Side-chain swaps in a nanobody modelled against a GSKIP domain-containing protein

The surface covered by the binder is a largely helical face of a GSKIP domain-containing protein from Pancrustacea, where aromatic and aliphatic side chains lie among charged ones. All structures and binding outcomes were computed, and none was measured in the laboratory.

Target sequence: MSCEEEKVLCKEQWRSEANAVIQDVSSGLLSAAVSEVLEITDGGIYINVSTLEGNKYCIELSPNGFAIVGNGFDVRDLKEKQYFETPYSLLDSLSPMYRENFYKQLSSKLEEVQKQRD

Starting nanobody (VHH) sequence: QVQLVESGGGLVQAGGSLRLSCAASERTSSILLSGWFRQAPGKEREFVAAISWSGGWIDYADSVKGRFTISRDNNKNTISLQMNSLKPEDTAVYYCAAAVLVRRGFRYGLDPHWGQGTQVTVSS

A model of the two together, with the target as the first chain:
């Protein structure tokens, strides 16, 4: 079912999905929050992130995936978009510190799961 | 479903070398991180080394730095652990592990997979 057919549900769905993404990635960032300036549409939502390096980006979450749309909060100043299937691959491309934090946490979670199985 | 199969374990004299390999059943970029853990008798399983899918992130336990090297061959869908200058303290069952990305709608989950282990015994 497309979001265009159920307008109110599509906005709530985008907000919910964006909040889930933010929760998943926030430990590797200085900040992540849904844009209060750029409108949520049936075509997607915008998330502002500040990396541990101090760089700021605006990210579009849409049916096409994740794309960097601006080199700053609340801006869509990039003319060409590269889409990533996951927020992890997008942030991995942008932030060496995110990459380090993410893989250290992932490695630690593998160790924890194995101990619980034993 | 990803299955992991280790090989290369065995008995080796102190100061010697062994190379462990771990083959994954699927050639896929959905494996985000692969690595090795080990467990000696009477001890907890401990981290040894890990490598990301791209090879851009590698980490080692302090006890093996400079002696062990993890590598990845994406064409054969394997990771390897080259173990040099082996010590009796390296004696353990070595386990291959992978974190696999699983898609559910717009969200992704991370699914841990483990091999059955391969014994490495280092005699003095």
């Amino acid at each position: 079912m497309s979001c265009e057919e159920e307008k109110v549900l599509c906005k709530e769905q985008w907000r919910s999905e964006a909040n889930a993404v933010i929760q998943d990635v926030s430990s590797g960032l200085l900040s992540a929050a849904v844009s209060e300036v750029l409108e949520i549409t049936d075509g997607g939502i915008y998330i502002n992130v500040s990396t541990l390096e101090g760089n700021k980006y605006c990210i579009e979450l849409s049916p096409n995936g994740f794309a960097i749309v601006g080199n700053g909060f609340d801006v869509r100043d990039l003319k060409e978009k590269q889409y990533f299937e996951t927020p992890y691959s997008l942030l991995d491309s942008l932030s060496p510190m995110y990459r380090e934090n993410f893989y250290k946490q992932l490695s630690s979670k593998l160790e924890e799961v194995q101990k619980q199985r034993d | 479903q990803v299955q992991l199969v280790e090989s290369g374990g065995g008995l080796v004299q102190a100061g010697g070398s062994l190379r462990l390999s771990c083959a994954a059943s699927e050639r896929t970029s959905s494996i985000l991180l692969s690595g090795w853990f080990r467990q000696a008798p009477g001890k907890e399983r401990e981290f040894v080394a890990a490598i990301s899918w791209s090879g851009g992130w590698i980490d080692y336990a302090d006890s093996v730095k400079g002696r062990f090297t993890i590598s990845r061959d994406n064409n054969k869908n394997t990771i390897s652990l080259q173990m040099n200058s082996l010590k009796p303290e390296d004696t353990a069952v070595y386990y291959c592990a992978a974190a696999v990305l699983v898609r559910r709608g717009f969200r992704y989950g991370l699914d841990p997979h483990w091999g059955q282990g391969t014994q490495v015994t280092v005699s003095s």

Residues are numbered sequentially along each chain, without an antibody numbering scheme. At each step a script made swaps in the parent, the best design so far, against which the variant was then judged.

1. With p.Trp57Met + p.Phe106Gln, the nanobody was predicted to bind worse. In the parent, Trp57 of CDR2 lay against target Arg99, Glu100, Tyr103 and Lys104 and hydrogen-bonded to Glu100, while Phe106 of CDR3 touched target Trp14 and Glu17. The variant could not be placed reliably. Losing either aromatic surface may have been responsible.

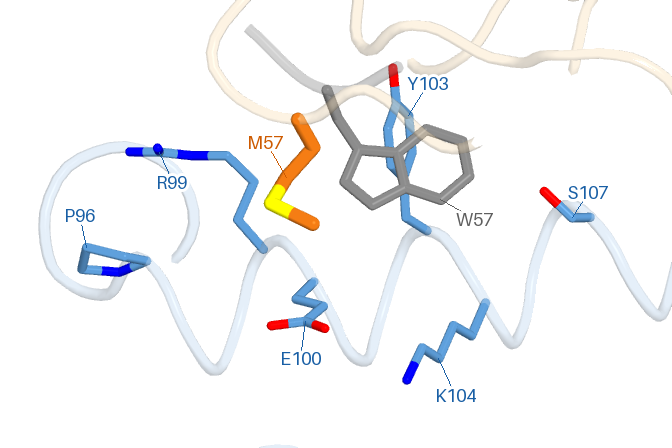
The p.Trp57Met site beside target Arg99, Glu100, Tyr103 and Lys104, with the old side chain gray, the new one orange and target residues blue. Throughout, dashed lines are the polar contacts of just the one model drawn; the description keeps to bonds found in a majority of the models.

2. The modelled interaction weakened with p.Leu33Ile + p.Ala50Gly. Leu33 of CDR1 had rested on target Tyr103, Leu106 and Ser107, whereas Ala50 of CDR2 only grazed target Ser107. No dependable binding arrangement emerged. Isoleucine branches closer to the backbone than leucine and may have fitted less well, although glycine could also have loosened CDR2.

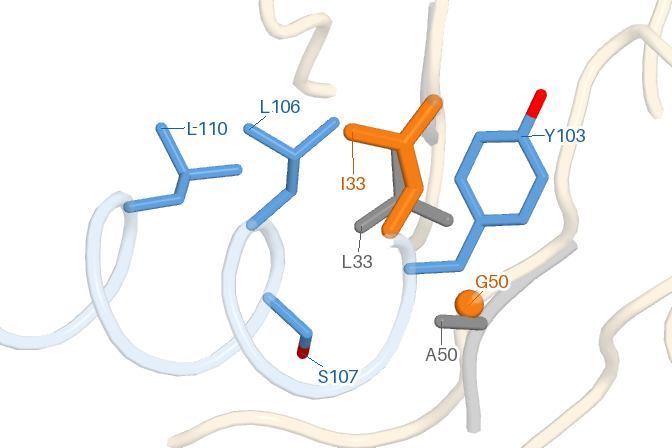
The p.Leu33Ile + p.Ala50Gly swaps near target Tyr103, Leu106, Ser107 and Leu110.

3. The pair p.Phe106Tyr + p.Arg107Phe left predicted binding about unchanged, and the parent was retained. Binder Tyr106 reached target Val8, Leu9, Trp14 and Pro63, hydrogen-bonding to the Val8 backbone. At the neighbouring CDR3 position, arginine's contact with target Ala20 and salt bridge to Asp24 gave way to phenylalanine lying against Trp14, Glu17, Leu61 and Phe66. The added packing perhaps just offset the lost charge pair.

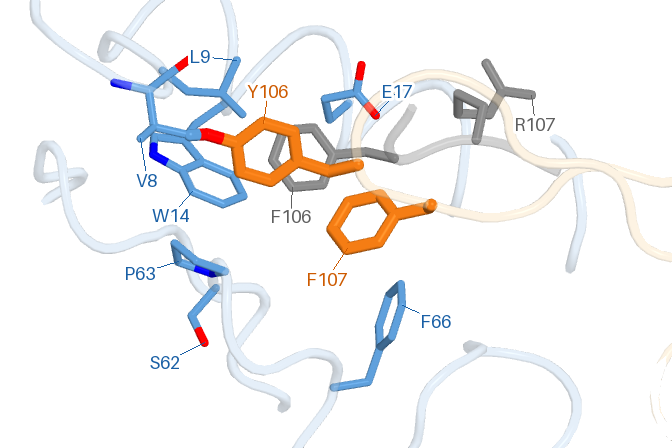
The p.Phe106Tyr + p.Arg107Phe swaps with target Val8, Leu9, Trp14, Glu17, Pro63 and Phe66.

4. A better predicted binder came from p.Ser54Asn + p.Tyr108Phe, and it became the parent. In CDR2, Ser54 had lacked a stable partner, but the longer Asn54 hydrogen-bonded to target Asp92. In CDR3, Phe108 kept tyrosine's contact with target Tyr88 and added Pro87, a nonpolar neighbour suited to a ring without a hydroxyl. Either swap could have supplied the gain.

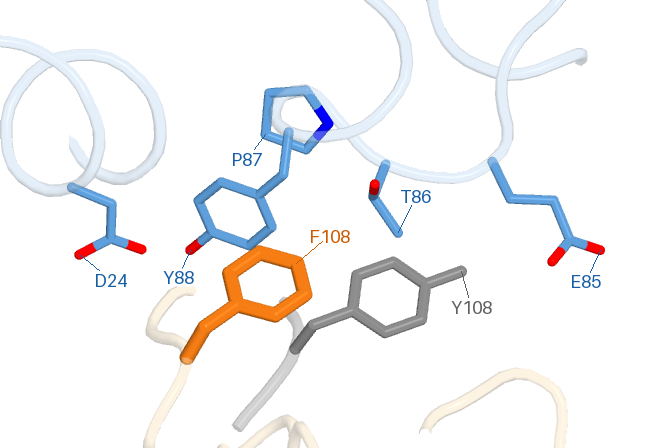
The p.Tyr108Phe site with target Thr86, Pro87 and Tyr88.

5. The predicted effect of p.Ser52Asn + p.Gly56Trp was negative. Within CDR2, Ser52 had sat against target Tyr103 and Gly56 had just brushed target Arg99. The model could not position the variant with confidence, so its contacts were unknown. Crowding was plausible, since both residues grew and one became the bulkiest amino acid.

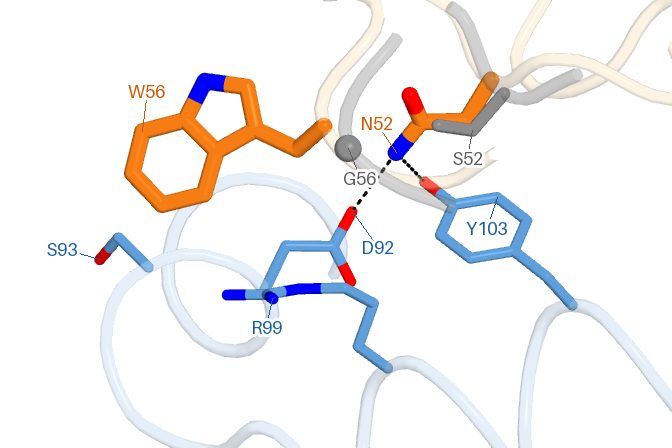
The p.Ser52Asn + p.Gly56Trp swaps near target Asp92, Arg99 and Tyr103.

6. By the model, p.Trp57Arg + p.Phe108Met made the nanobody far less likely to bind. The swaps removed the indole spanning target Arg99, Glu100, Tyr103 and Lys104 and the ring on target Pro87 and Tyr88, leaving no trustworthy complex. Flexible chains probably substituted poorly for flat rings, and the arginine may also have been repelled by target Arg99 and Lys104.

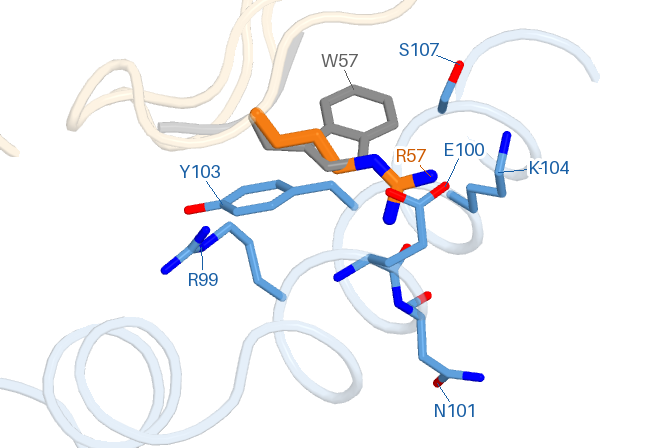
The p.Trp57Arg variant laid onto the earlier design's pose, near target Arg99, Glu100, Tyr103 and Lys104.

7. The variant p.Trp57Lys + p.Phe106Arg was predicted to bind far worse. Binder Trp57 had still covered target Arg99, Glu100, Tyr103 and Lys104, and binder Phe106 had touched target Glu17. Although each new positive charge replaced a residue beside a glutamate, the variant had no reliable placement. A possible salt bridge seemed insufficient compensation for lost aromatic packing.

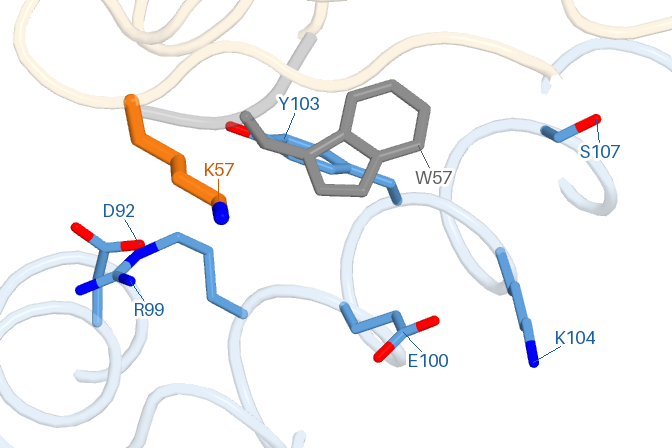
The p.Trp57Lys site with target Arg99, Glu100, Tyr103 and Lys104.

8. The combination p.Leu33Val + p.Phe106Arg gave a much poorer predicted binder. Valine shortened the side chain that had reached target Tyr103, Leu106 and Ser107, while arginine again replaced the ring beside target Glu17. The binding arrangement remained uncertain. Arginine at binder position 106 was shared with step 7, which made it suspect without isolating its effect.

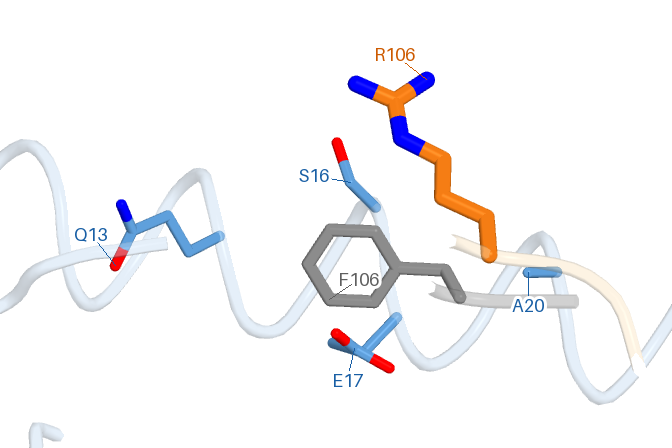
The p.Phe106Arg site near target Gln13, Ser16, Glu17 and Ala20.

9. The modelled interaction strengthened with p.Gly56Leu + p.Ala99Val, and both swaps were carried forward. Binder Leu56 packed against target Arg99, which glycine had hardly reached. In CDR3, alanine had touched target Leu110, whereas Val99 met both Leu106 and Leu110; binder Ala97 also gained contact with target Leu110. Moderate aliphatic growth probably filled spare room, where the tryptophan tried at position 56 may have been too large.

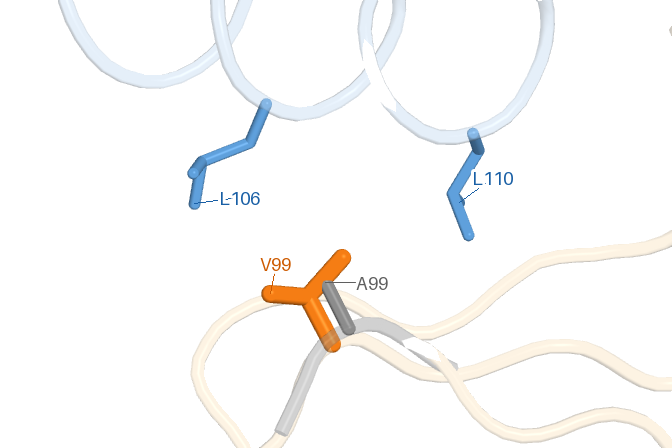
The p.Ala99Val site with target Leu106 and Leu110.

10. The predicted effect of p.Ser52Phe + p.Arg107Trp was strongly negative. Binder Phe52 only skimmed target Tyr103 and Leu106, although serine had sat against Tyr103. Binder Arg107, by then hydrogen-bonded to target Ser16 and salt-bridged to Glu17, became a tryptophan that hydrogen-bonded to Glu17 and touched Ala20, Val21, Phe66 and Pro87. The nanobody shifted, gaining some contacts but losing others with target Leu106, Ser107 and Glu111. Since an aromatic at position 107 was tolerated in step 3, bulk at position 52 was a reasonable, unproven explanation.

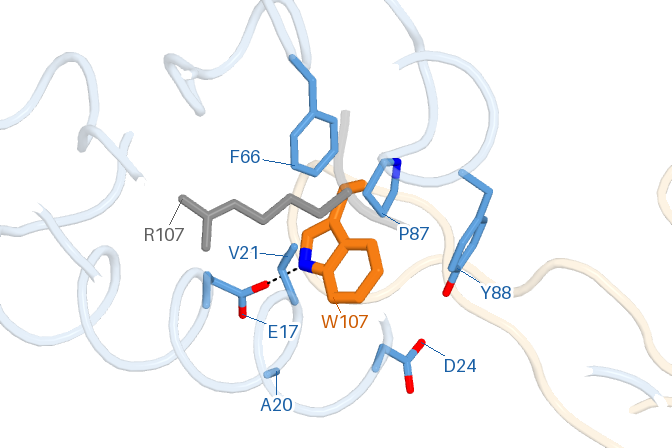
The p.Arg107Trp site, with the old binder laid onto the new pose, near target Glu17, Ala20, Val21, Phe66 and Pro87.

11. With p.Ser30Asn + p.Trp53Gln, the nanobody was predicted to bind better, and this variant became the parent. Position 30 in CDR1 had no lasting target contact before or after. In CDR2, Gln53 gave up the hydrogen bond from tryptophan to target Tyr103 and found no replacement. The contacts did not explain the improvement.

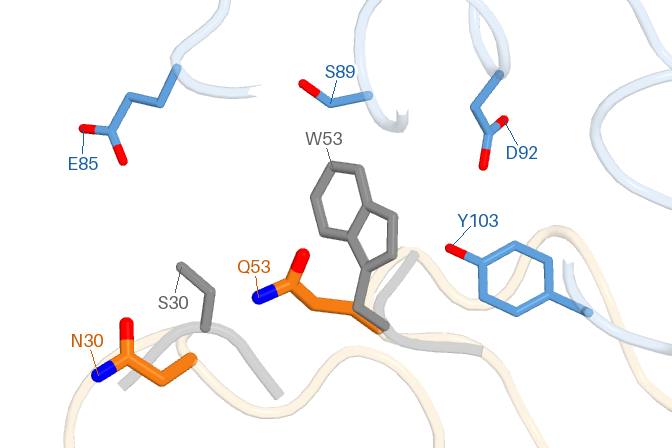
The p.Ser30Asn + p.Trp53Gln swaps, drawn with target Glu85, Ser89, Asp92 and Tyr103.

12. The modelled interaction became much weaker with p.Leu33Phe + p.Phe108Leu. Binder Phe33 kept leucine's partners and added target Leu110. Binder Leu108, however, touched only target Tyr88, where phenylalanine had by then also covered Phe66, Thr86 and Pro87. The salt bridge from binder Arg103 to target Glu85 disappeared too. Lost ring packing was a plausible cause, although the larger Phe33 may have disturbed its surroundings.

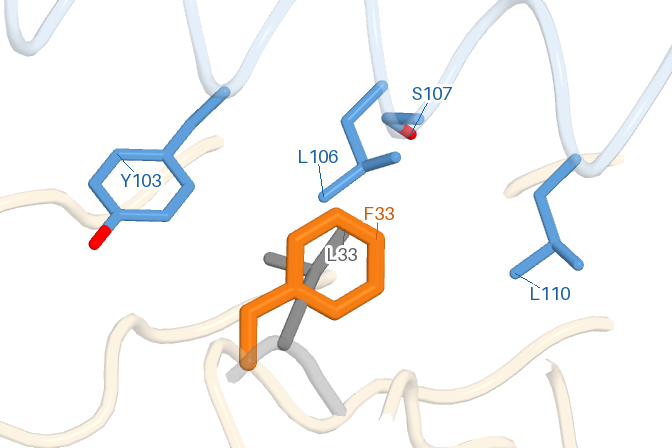
The p.Leu33Phe site with target Tyr103, Leu106, Ser107 and Leu110.

13. The design bearing p.Leu33Ser + p.Phe108Tyr was far less likely to bind, by the model. Small, polar Ser33 retained target Tyr103 but lost Leu106 and Ser107. Binder Tyr108 held target Thr86 and Tyr88 but lost Phe66 and Pro87, and the salt bridge to target Glu85 again broke. Both swaps introduced a hydroxyl and reduced nonpolar packing, so both may have contributed.

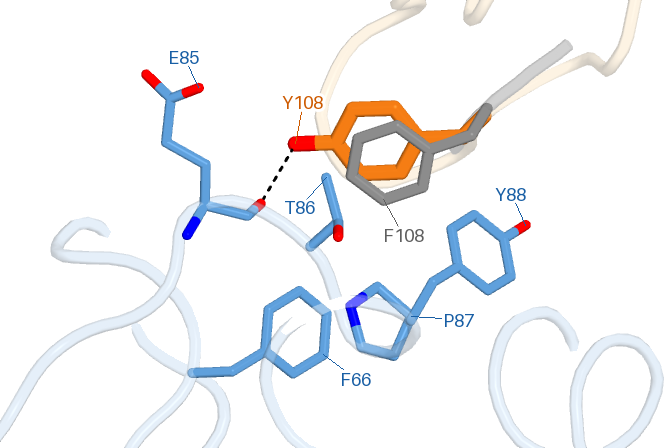
The p.Phe108Tyr site with target Phe66, Glu85, Thr86, Pro87 and Tyr88.

14. A poorer predicted binder resulted from p.Asn54Lys + p.Asp59Trp. Binder Lys54 lost asparagine's hydrogen bond to target Asp92 and formed no stable salt bridge instead. Asp59 of CDR2 had no persistent partner in this parent, whereas Trp59 lay against target Arg99 and Tyr103 and hydrogen-bonded to Glu100. Elsewhere, contacts were redistributed, with binder Ser52 leaving target Tyr103 and binder Leu33 leaving Ser107. The new indole may thus have come at the expense of existing packing.

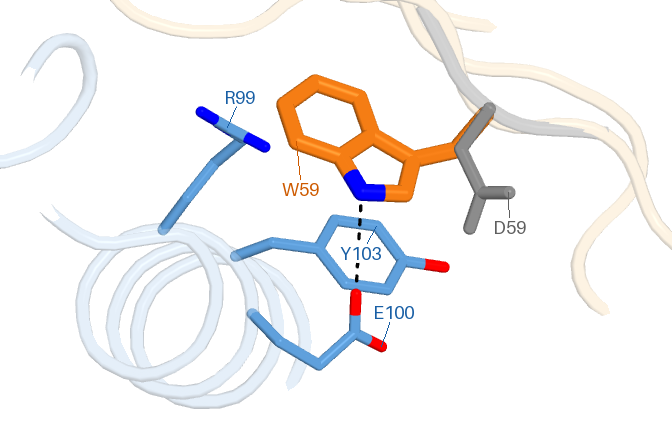
The p.Asp59Trp site, with the old binder laid onto the new pose, beside target Arg99, Glu100 and Tyr103.

15. The predicted effect of p.Val102Arg + p.Gly109Ser was positive, and both swaps were kept. Neither CDR3 position made steady contact with the target before or after. Nearby, binder Leu110 gained target Tyr88 and Phe102, while binder Phe106 lost target Leu9. Any benefit was probably indirect, perhaps through the shape of the loop, since serine restricts the backbone more than glycine does.

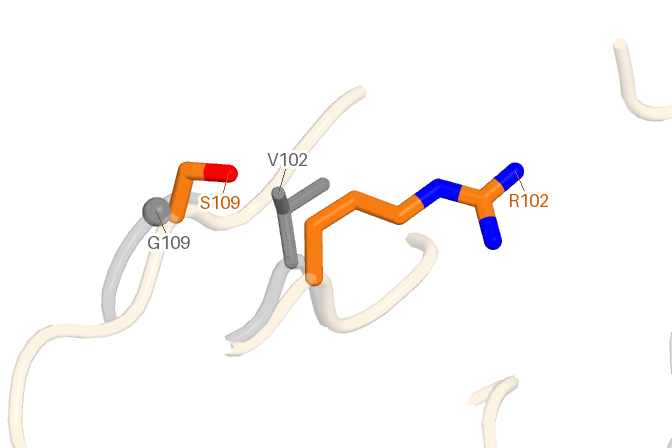
The p.Val102Arg + p.Gly109Ser swaps, with no target residue close enough to be drawn.

16. The variant p.Phe108Tyr + p.Ser109Thr was predicted to bind worse. Binder Tyr108 gained a hydrogen bond to the backbone of target Glu85 and kept Thr86, Pro87 and Tyr88, but lost Phe66. Thr109, like serine, had no lasting target partner, and binder Leu110 lost target Tyr88. Together with steps 4 and 13, this suggested a preference for phenylalanine over tyrosine, although that swap was never made alone.

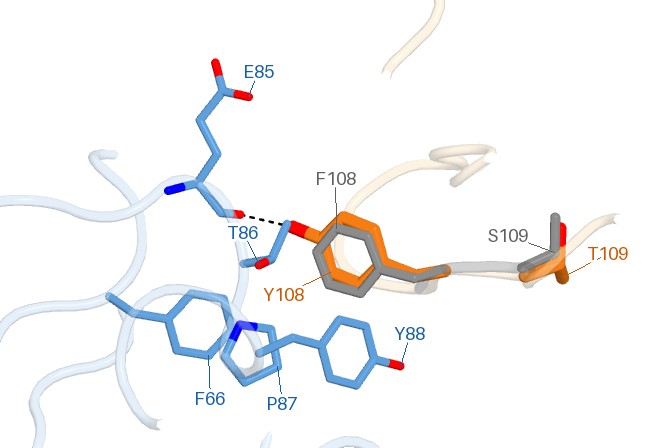
The p.Phe108Tyr + p.Ser109Thr swaps with target Phe66, Glu85, Thr86, Pro87 and Tyr88.

17. With p.Leu101Val + p.Arg103Trp in CDR3, the nanobody was more likely to bind, by the model, and this variant replaced the parent. Binder Val101 kept leucine's contact with target Tyr88 and added Thr86. Binder Trp103 exchanged arginine's salt bridge and backbone hydrogen bond with target Glu85 for packing against Glu85 and Thr86. Covering this target loop may have been worth more than the charge pair.

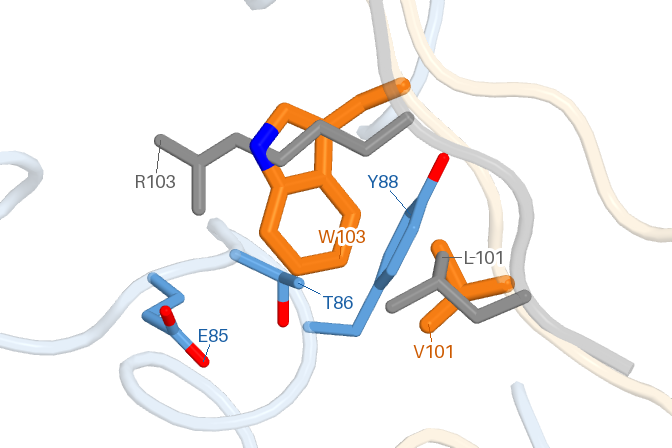
The p.Leu101Val + p.Arg103Trp swaps with target Glu85, Thr86 and Tyr88.

18. The modelled interaction weakened sharply with p.Trp57Arg + p.Leu110Val. The swaps removed the indole on target Arg99, Glu100, Tyr103 and Lys104 and shortened the CDR3 leucine that bridged target Tyr88, Phe102 and Leu106. No credible complex was obtained. The loss agreed with earlier replacements of binder Trp57, although reduced reach at position 110 could also have mattered.

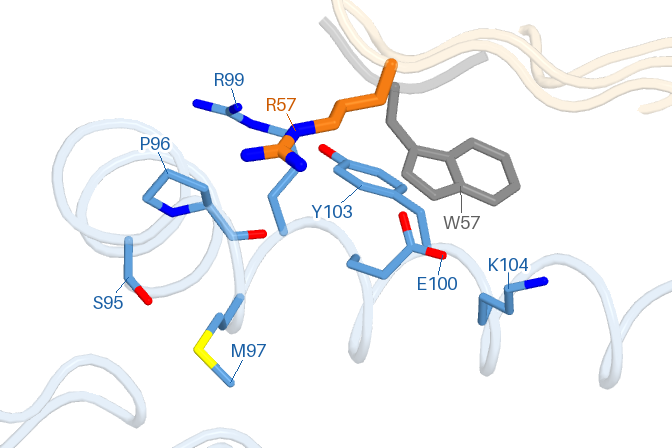
The p.Trp57Arg variant laid onto the earlier design's pose, beside target Arg99, Glu100, Tyr103 and Lys104.

The best design was that of step 17, which accumulated p.Ser30Asn + p.Trp53Gln + p.Ser54Asn + p.Gly56Leu + p.Ala99Val + p.Leu101Val + p.Val102Arg + p.Arg103Trp + p.Tyr108Phe + p.Gly109Ser. It was predicted to bind far better than the starting nanobody, and its interface was modelled with confidence.

Final sequence: QVQLVESGGGLVQAGGSLRLSCAASERTSNILLSGWFRQAPGKEREFVAAISQNGLWIDYADSVKGRFTISRDNNKNTISLQMNSLKPEDTAVYYCAAVVVRWRGFRFSLDPHWGQGTQVTVSS

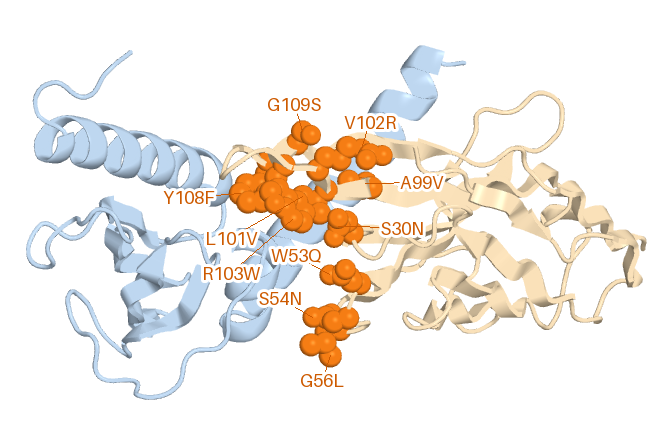
The whole final complex, with the target pale blue, the binder pale orange and side chains that differ from the start as orange spheres.

Because swaps always came in pairs, the preferences of individual positions remained inferences. Along the target helix from Arg99 to Gln114, the predictions favored closely fitted packing: tryptophan at binder position 57, leucine at 33, 56 and 110, valine at 99 and a small serine at 52. Binder framework residues Phe37, Arg45 and Trp114 covered the far end of this helix but were never varied.

On the patch formed by target Phe66 and Glu85 to Tyr88, the predictions favored phenylalanine at binder position 108, with valine at 101 and tryptophan at 103. Beside target Trp14 and Glu17, they favored an aromatic ring at binder position 106. Polar support came from binder Asn54 bonding to target Asp92 and binder Arg107 pairing with target Glu17, although that arginine appeared replaceable.

The predictions argued against replacing the rings at binder positions 57, 106 and 108 with flexible or charged chains, reshaping Leu33, enlarging Ser52, or adding a hydroxyl at 108. They also cautioned against adding bulk merely to gain contacts, since several variants that touched more of the target at one site were poorer predicted binders overall.